This study text follows a nanobody of 113 residues as it is edited, one residue at a time, against the SAM domain-containing protein of Bdelloidea. SAM domains are small helical modules that often mediate contacts between proteins. Every structure and every outcome below comes from computation; nothing has been measured at the bench, so read each verdict as a model's expectation. Residues are counted sequentially along each chain, not by an antibody numbering scheme.

The target sequence is: MLTNQPNGSSRTPPESAPSTPSSSESCSESGKDLIKQLTVDDVKNWVGQTRFHDLAETWYQYNVNGKELLEISKTGHLTNGTLILSGYELVQFQVILNRFGFELELE
The starting nanobody is: EVQLVESGGGVVQPGGSLRLSCVASRITIKNNLMAWYRQTPGNQRDWLATIFASGVAFYADSVKGRFTVSRDNAKNTVYLQMNSLRPEDTALYYCRDDTHGYWGQGTLVTVSS

In silico complex, binder last:
């Protein structure tokens, strides 16, 4: 008899299910939210097209996904503290990320 | 030989829509980073959009909100849906496999009244 059925409470409708967006990301998702969705394979492929291509295999072995990529862009480190980029290289990496509309200054 | 073949270009009025297709042959693109570029005479090719194997997509500011890139890996095809077209979108549009550096030959889009 688990009877907490107050029908009057406005409950969250099921229509808020996650698959309501019109095609094609018409919602204004920030660039950081998008980069966090990148997989390790995505990051490897992307880095391989940049001047940082020599790091692509190493970053793959470190399991650098979009969340780690974003951390590197902010601090030059992985979340575990490993130094990856610093100084000029970090600035150049940030420039490349801005090409995709990333909002690097907000974190 | 590897080919990327763009299609779907044409003449359209301002405010109109077009959908471009890029079909790859002799290479499977499902795991590849794919992109769209455009070029007007006398200028460099401008990056427009990139779509990752995961389906995550990024856009240049000039087209964000109007253009949508998508992929259909079963058809080995990438699409560019272009809405709210403007005369300044008139250009030759190229598909590129950024993972391997292959370019298509381009499809012309003309936006004029």
């Amino acid at each position: 008899m688990l009877t907490n059925q107050p029908n009057g409470s406005s409950r969250t409708p099921p229509e808020s299910a996650p698959s309501t967006p019109s095609s094609s990301e018409s919602c204004s998702e920030s660039g950081k939210d998008l980069i966090k969705q990148l997989t390790v394979d995505d990051v490897k492929n992307w880095v391989g097209q940049t001047r940082f291509h020599d790091l692509a295999e190493t970053w793959y072995q470190y399991n650098v996904n979009g969340k780690e990529l974003l951390e590197i862009s902010k601090t030059g480190h992985l979340t575990n503290g490993t130094l990856i980029l610093s100084g000029y290289e970090l600035v150049q990496f940030q420039v490349i990320l801005n090409r995709f509309g990333f909002e690097l200054e907000l974190e | 030989e590897v080919q990327l073949v763009e299609s779907g270009g044409g003449v359209v009025q301002p405010g109109g829509s077009l959908r471009l297709s890029c079909v790859a042959s002799r290479i499977t693109i499902k795991n590849n980073l794919m992109a769209w570029y455009r070029q007007t005479p006398g200028n460099q090719r401008d990056w427009l959009a990139t779509i990752f194997a995961s389906g995550v997509a990024f856009y240049a500011d000039s087209v964000k909100g109007r253009f949508t890139v998508s992929r259909d890996n079963a058809k080995n095809t990438v699409y560019l849906q272009m809405n709210s077209l403007r005369p300044e979108d008139t250009a030759l549009y190229y598909c590129r496999d950024d993972t391997h550096g292959y370019w298509g030959q381009g499809t012309l889009v003309t936006v004029s009244s």

In the starting pose, the second binding loop, CDR2, does much of the work. Its Phe52 lies against the target's Leu38, Asp42 and Trp46, Val56 covers Leu34, Gln37 and Leu38, and Phe58 rests on Leu34, Phe100 and Phe102. Thr50 also touches Phe100. Ser54 hydrogen-bonds to the target's Asp42 through both its backbone and its side chain. On either side, the backbone of Asn31 in CDR1 bonds to Asn45, and the backbones of Asp98 and Thr99 in CDR3 bond to Gln49. The surface being covered is thus mostly greasy, with a few polar points. The starting design is the first reference; an edit joins the reference only when its mutant is predicted to be better.

Mutant 1 carries Phe52→Tyr in CDR2. The old ring sits on the target's Leu38, Asp42 and Trp46, and the new one is the same ring plus a hydroxyl. What does that addition do?

Prediction: a large loss, so the reference is unchanged. The model finds no placement it trusts for the mutant, so no new contacts can be read. The likely reason is that the extra polar group suits this largely greasy spot poorly.

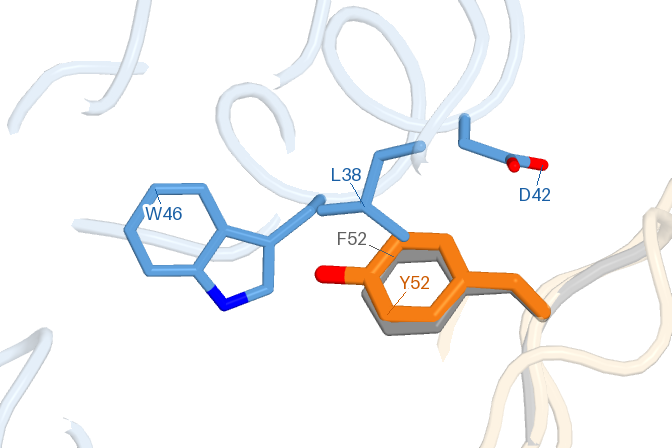
The edit Phe52→Tyr, with the old side chain in gray, the new one in orange, laid onto the earlier pose, and the target's Leu38, Asp42 and Trp46 in blue. Here and below, any dashes link polar atoms that lie close in one sampled model; some don't hold up in repeat predictions, and the text doesn't count them.

Mutant 2 carries Ser54→Leu, also in CDR2. Ser54 is small and polar, and its backbone and side chain both hydrogen-bond to the target's Asp42. Can a larger, greasy side chain stand in?

Prediction: the edit is strongly damaging, and the reference stays. The modelled complex loses its dependable pose. Leucine's greater bulk is a plausible cause, and it also cannot make the side-chain hydrogen bond.

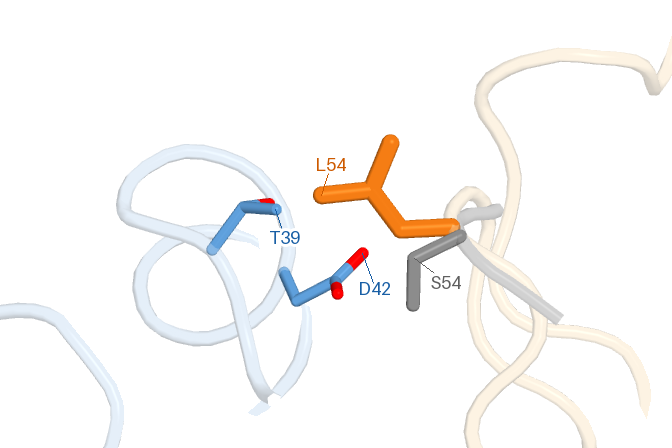
The edit Ser54→Leu, laid onto the earlier pose, with the target's Thr39 and Asp42.

Mutant 3 carries Phe58→Leu, at the far end of CDR2. Phe58 packs against the target's Leu34, Phe100 and Phe102. Leucine is still greasy, but smaller and without a ring. Is greasiness enough?

Prediction: the mutant is inferior by the score, a plain loss, and the edit is not kept. No reliable pose emerges. Leucine probably offers too little surface to replace an aromatic ring among these greasy neighbors.

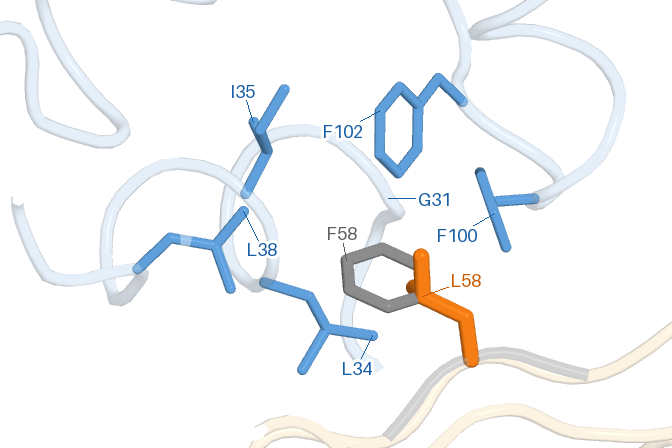
The edit Phe58→Leu, laid onto the earlier pose, with the target's Gly31, Leu34, Ile35, Leu38, Phe100 and Phe102.

Mutant 4 carries Asp98→Asn in CDR3. Asp98 bonds to the target's Gln49 through its backbone, while its side chain is negatively charged. Asparagine is nearly the same size but neutral. Does the charge matter?

Prediction: the edit is advantageous, a plain gain, and Asn98 joins the reference. The pose shifts: Asn98 now makes only slight contact with Gln49 and Glu105, and its backbone bond is gone. Elsewhere, the binder's Tyr37 gains contact with Glu105 and its Trp47 with Gly101 and Phe102, while Phe58 leaves Phe102. Removing a negative charge near the target's acidic Glu105 may ease repulsion.

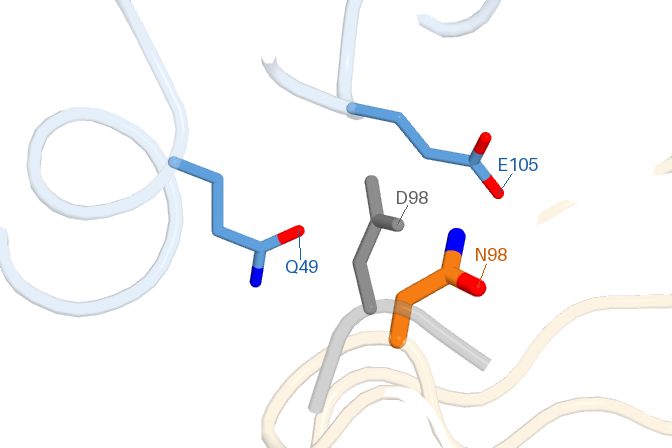
The edit Asp98→Asn, with the target's Gln49 and Glu105.

Mutant 5 carries Ala53→Ser, in CDR2 between Phe52 and Ser54. In the reference, Ala53 only grazes the target's Asp42. Serine adds a hydroxyl that could reach it. Would one more polar contact help?

Prediction: a loss of plain size; Ala53 remains. The new serine does hydrogen-bond to Asp42, and the pose shifts. The contacts do not explain why the complex is nonetheless expected to be weaker. A gained hydrogen bond is no guarantee of a better design.

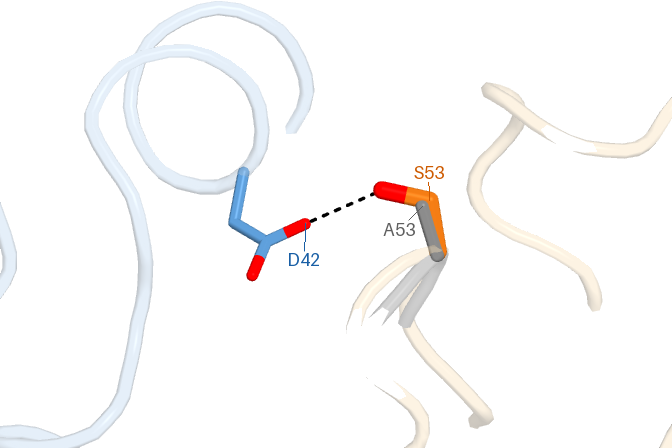
The edit Ala53→Ser, with the old binder laid onto the new pose and the target's Asp42.

Mutant 6 carries Phe52→Lys. In the current reference, Phe52 touches the target's Leu38, Asp42, Trp46, Phe100 and Leu104. Lysine is long and positively charged, and Asp42 is negative. Could that attraction pay for the lost ring?

Prediction: the edit destabilizes the complex severely, and the reference holds. The model cannot place the mutant with confidence. A charged chain is probably a poor substitute for a ring surrounded mainly by greasy side chains, even with one acid nearby.

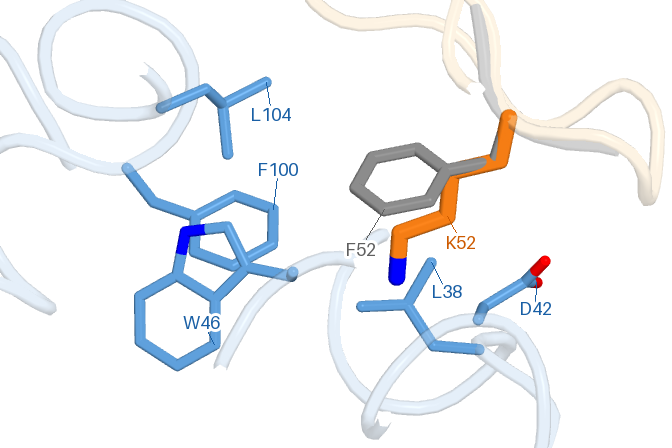
The edit Phe52→Lys, laid onto the earlier pose, with the target's Leu38, Asp42, Trp46, Phe100 and Leu104.

Mutant 7 carries Ser54→Thr. Ser54 still holds the target's Asp42 by backbone and side chain. Threonine keeps the hydroxyl and adds just one methyl group. Is this edit mild enough?

Prediction: no, the loss is large, and Ser54 stays. Once again there is no pose to rely on. Because threonine can still hydrogen-bond, its added bulk is the likelier problem, which also fits the result with leucine.

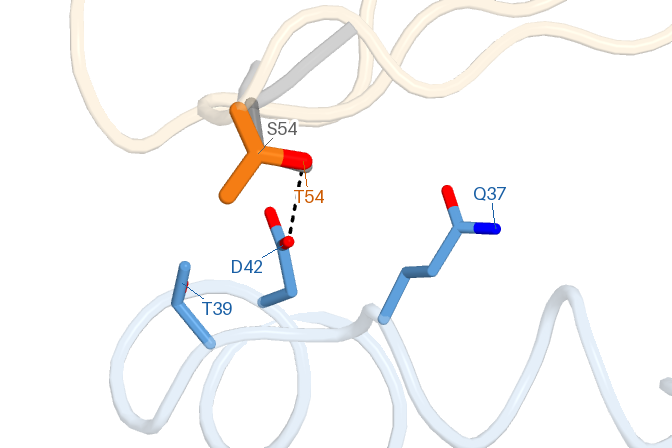
The edit Ser54→Thr, with the target's Gln37, Thr39 and Asp42.

Mutant 8 carries Asn32→Gln in CDR1. Asn32 has no lasting contact with the target, and glutamine is the same kind of side chain, one carbon longer. Does anything change?

Prediction: very little; the edit is tolerated, but it is not carried forward. Gln32 makes no steady contact either. The pose shifts and the binder's Tyr37 lets go of the target's Glu105, without much effect on the ranking. A similar side chain away from the interface would be expected to matter little.

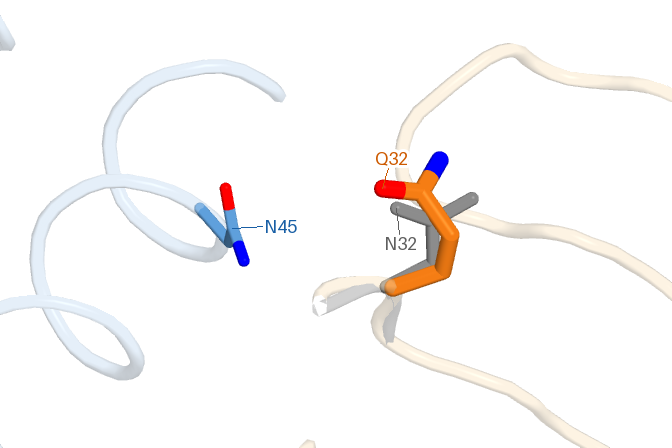
The edit Asn32→Gln, with the old binder laid onto the new pose and the target's Asn45.

Mutant 9 carries Leu33→Met, next door in CDR1. In the reference, Leu33 packs on the target's Leu104. Methionine is also greasy, but longer and more flexible. What can it reach?

Prediction: a plain gain, and Met33 joins Asn98 in the reference. Met33 keeps Leu104 and adds Asn45, Trp46 and Gln49. The pose shifts, and the binder's Tyr37 no longer touches Glu105. The longer greasy chain probably helps by covering more of the target.

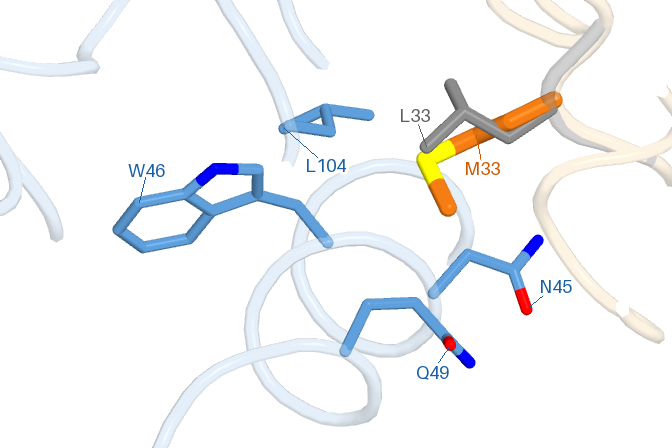
The edit Leu33→Met, with the old binder laid onto the new pose and the target's Asn45, Trp46, Gln49 and Leu104.

Mutant 10 carries Lys30→Arg in CDR1. Lys30 has no steady contact with the target, and both side chains are positively charged. Does the swap register?

Prediction: the mutant ranks level with the reference, which is kept as it was. Arg30 finds no steady partner on the target, though the pose shifts somewhat. Keeping the charge, at a position that makes no lasting contact, likely explains the small effect.

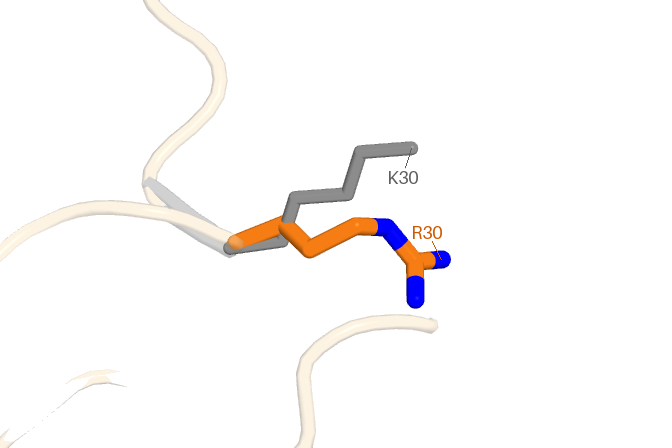
The edit Lys30→Arg, with the old binder laid onto the new pose; no target residue is close enough to be drawn.

Mutant 11 carries Phe52→Asn. In the new reference, Phe52 lies on the target's Leu38, Asp42 and Trp46. Asparagine is small, polar and uncharged. Can it hold this place?

Prediction: the complex is strongly destabilized, and Phe52 is retained. The mutant has no well-defined pose. Asparagine lacks the broad greasy face that Leu38 and Trp46 seem to favor.

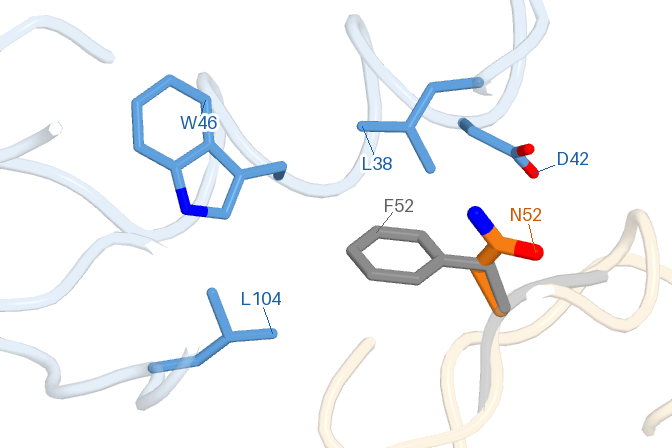
The edit Phe52→Asn, laid onto the earlier pose, with the target's Leu38, Asp42, Trp46 and Leu104.

Mutant 12 carries Phe52→Leu. The same three target residues, Leu38, Asp42 and Trp46, lie under the old ring. This time the replacement is greasy too. Will that do?

Prediction: far inferior by the score, so the edit is dropped. The model is again unsure how the partners would fit together. Greasiness alone appears insufficient here; the size and flatness of the aromatic ring probably count as well.

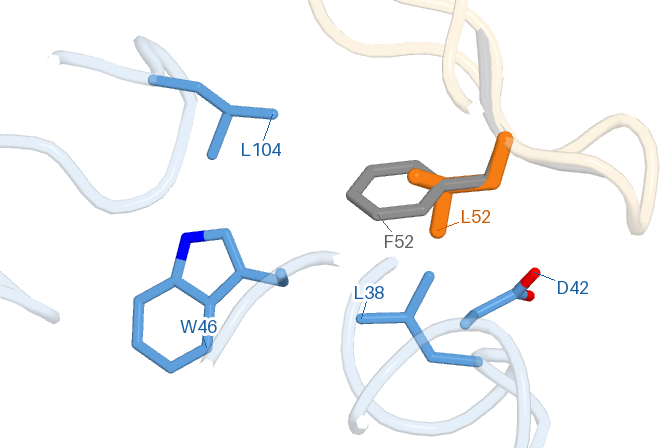
The edit Phe52→Leu, laid onto the earlier pose, with the target's Leu38, Asp42, Trp46 and Leu104.

Mutant 13 carries Phe52→Ala, which cuts the side chain back to a single methyl group and removes nearly everything that touched Leu38, Asp42 and Trp46. How much rests on that ring?

Prediction: a great deal, since the edit is heavily damaging and the reference is unchanged. No pose can be trusted after the cut. The simplest inference is that the lost contact area is not made up elsewhere.

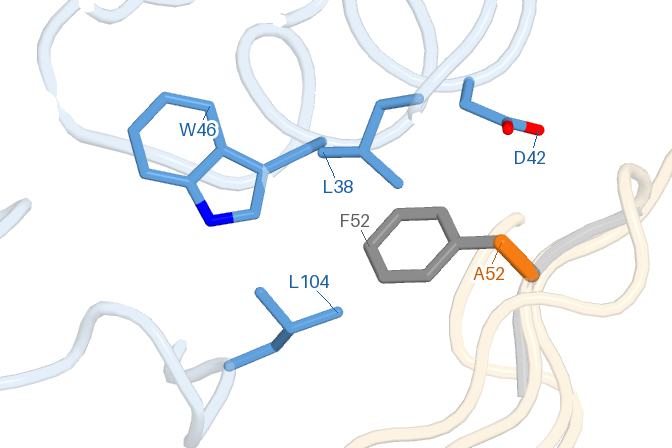
The edit Phe52→Ala, laid onto the earlier pose, with the target's Leu38, Asp42, Trp46 and Leu104.

Mutant 14 carries Ser54→Ile. Ser54 keeps its backbone and side-chain hydrogen bonds to the target's Asp42. Isoleucine is greasy and branches close to the backbone. What follows?

Prediction: a large loss, with Ser54 kept. The mutant yields no convincing arrangement. Like the other replacements tried here, isoleucine is bulkier than serine, so crowding remains a reasonable explanation.

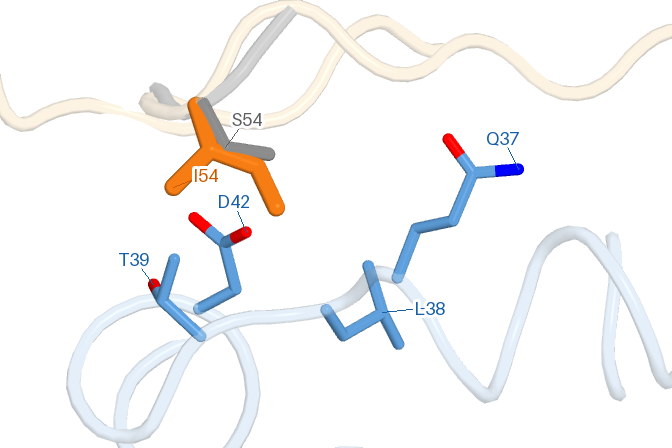
The edit Ser54→Ile, laid onto the earlier pose, with the target's Gln37, Leu38, Thr39 and Asp42.

Mutant 15 carries Arg96→Gly in CDR3. Arg96 has no steady contact with the target. Glycine removes its charge and its whole side chain. Is a residue that touches nothing free to go?

Prediction: not freely; the edit brings a plain loss, and Arg96 stays. Gly96 has no steady contact either, and the pose shifts. The listed contacts do not account for the result, so the cause is open.

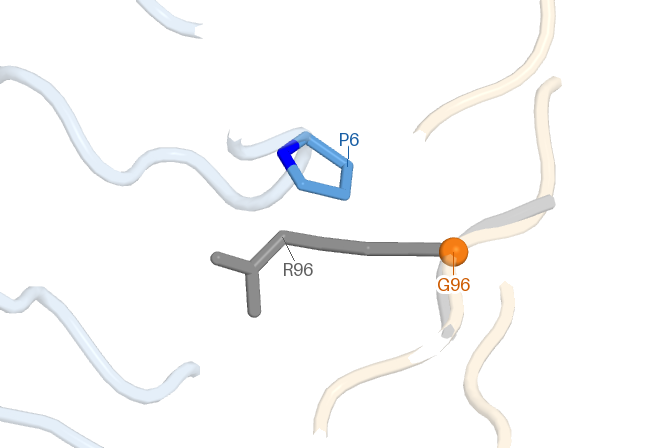
The edit Arg96→Gly, with the old binder laid onto the new pose and the target's Pro6.

Mutant 16 carries Ser54→Arg. Ser54 is bonded to the target's Asp42, and arginine would bring a positive charge close to that acid. Does opposite charge win the day?

Prediction: the edit is severely destabilizing and is not adopted. No dependable pose results. Arginine is much larger than serine, and its bulk may outweigh any attraction to Asp42.

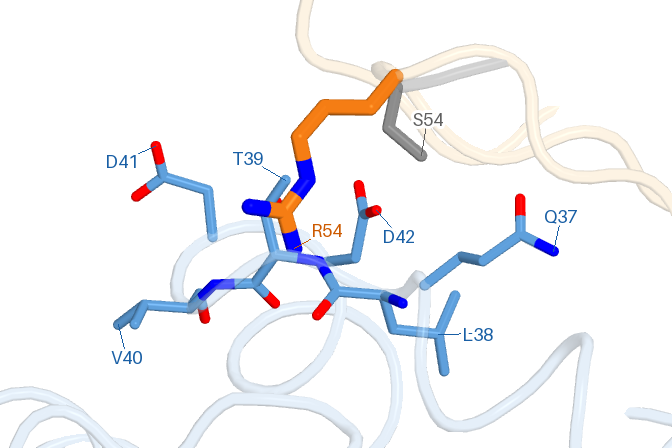
The edit Ser54→Arg, laid onto the earlier pose, with the target's Gln37, Leu38, Thr39, Val40, Asp41 and Asp42.

Mutant 17 carries Phe58→Leu, an edit seen before but now made alongside Asn98 and Met33. In this reference, Phe58 packs on the target's Leu34 and Ile35. Does the new setting change the answer?

Prediction: the loss is large this time, and Phe58 remains. The mutant adopts a different pose in which Leu58 touches Leu34 but not Ile35. The smaller, ringless side chain again seems to cover too little.

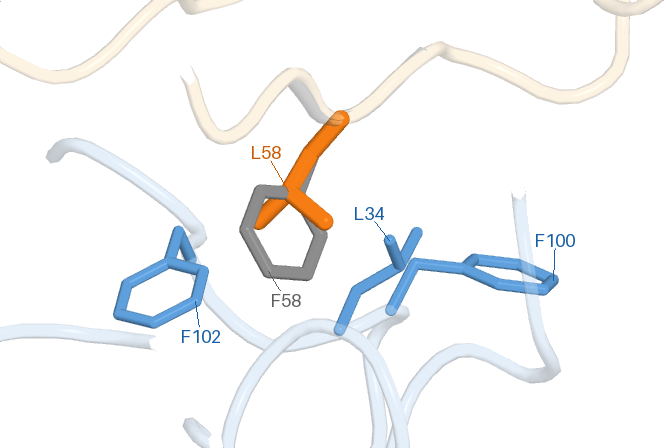
The edit Phe58→Leu, with the old binder laid onto the new pose and the target's Leu34, Phe100 and Phe102.

Mutant 18 carries Ala53→Arg. The backbone of Ala53 now hydrogen-bonds to the target's Asp42, and the acidic Asp41 is next to it in sequence. Arginine could pair with an acid. Is that a bargain?

Prediction: a large loss, so Ala53 is kept. Arg53 does form a salt bridge with Asp41 and packs on it, and the backbone bond to Asp42 survives. But the pose shifts and the binder's Val56 loses Leu34. That lost greasy contact may be part of the cost, though the contacts do not fully explain its size.

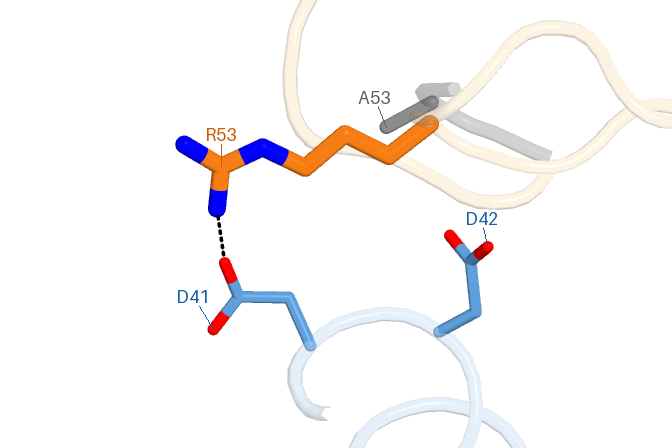
The edit Ala53→Arg, with the old binder laid onto the new pose and the target's Asp41 and Asp42.

Mutant 19 carries Phe58→Glu. Phe58 rests on the target's Leu34 and Ile35, and glutamate would put a negative charge there. How does the site respond?

Prediction: the edit is highly damaging, and the reference stands. The model gives no pose worth reading. A charged side chain is a poor match for two greasy ones, and this is the likely reason.

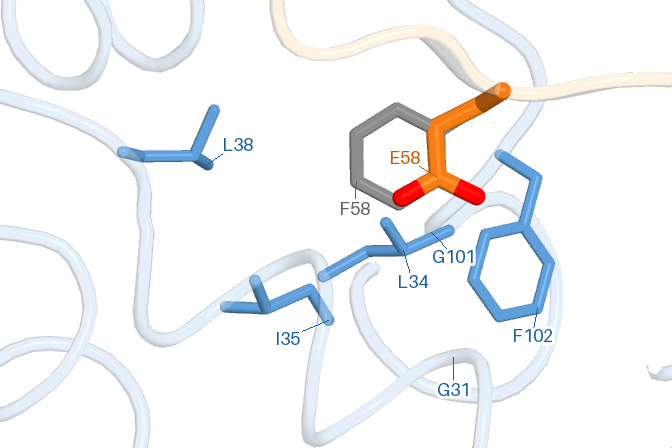
The edit Phe58→Glu, laid onto the earlier pose, with the target's Gly31, Leu34, Ile35, Leu38, Gly101 and Phe102.

The overall best is therefore the reference carrying Asp98→Asn and Leu33→Met. It is predicted to be far superior to the starting design, although its modelled interface earns only moderate confidence.

The final nanobody is: EVQLVESGGGVVQPGGSLRLSCVASRITIKNNMMAWYRQTPGNQRDWLATIFASGVAFYADSVKGRFTVSRDNAKNTVYLQMNSLRPEDTALYYCRDNTHGYWGQGTLVTVSS

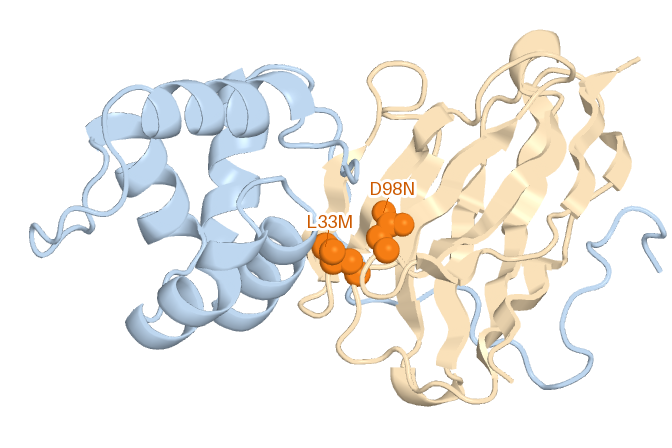
The whole final complex, with the target in pale blue, the binder in pale orange, and the side chains that differ from the start as orange spheres.

What does this target want from a binder? The predictions favor a greasy, ring-bearing CDR2 laid over the helix and loop around Leu34, Leu38 and Trp46. Position 52 needs phenylalanine: tyrosine, leucine, alanine, asparagine and lysine all bring large predicted losses. Position 58 also favors phenylalanine, since leucine loses in both settings and glutamate fares badly.

Position 54, facing Asp42, favors a small serine. Threonine, leucine, isoleucine and arginine are all larger, and all are predicted to be strongly damaging. Position 53 favors alanine over serine or arginine, even though both replacements gain polar contacts with the target's acids.

At position 33, a long, flexible, greasy methionine is favored over leucine. At position 98, neutral asparagine is favored over aspartate, plausibly because Glu105 is near. Arg96 is worth keeping, for reasons the contacts do not show, while positions 30 and 32 tolerate the conservative swaps tried. The backbone bonds from Asn31 to Asn45 and from Thr99 to Gln49, and the packing of Val56, are also part of the final interface, but no edit tested those positions.

The things to avoid are bulk at 54, polar or shrunken side chains at 52 and 58, and the assumption that one more hydrogen bond or salt bridge must improve the whole.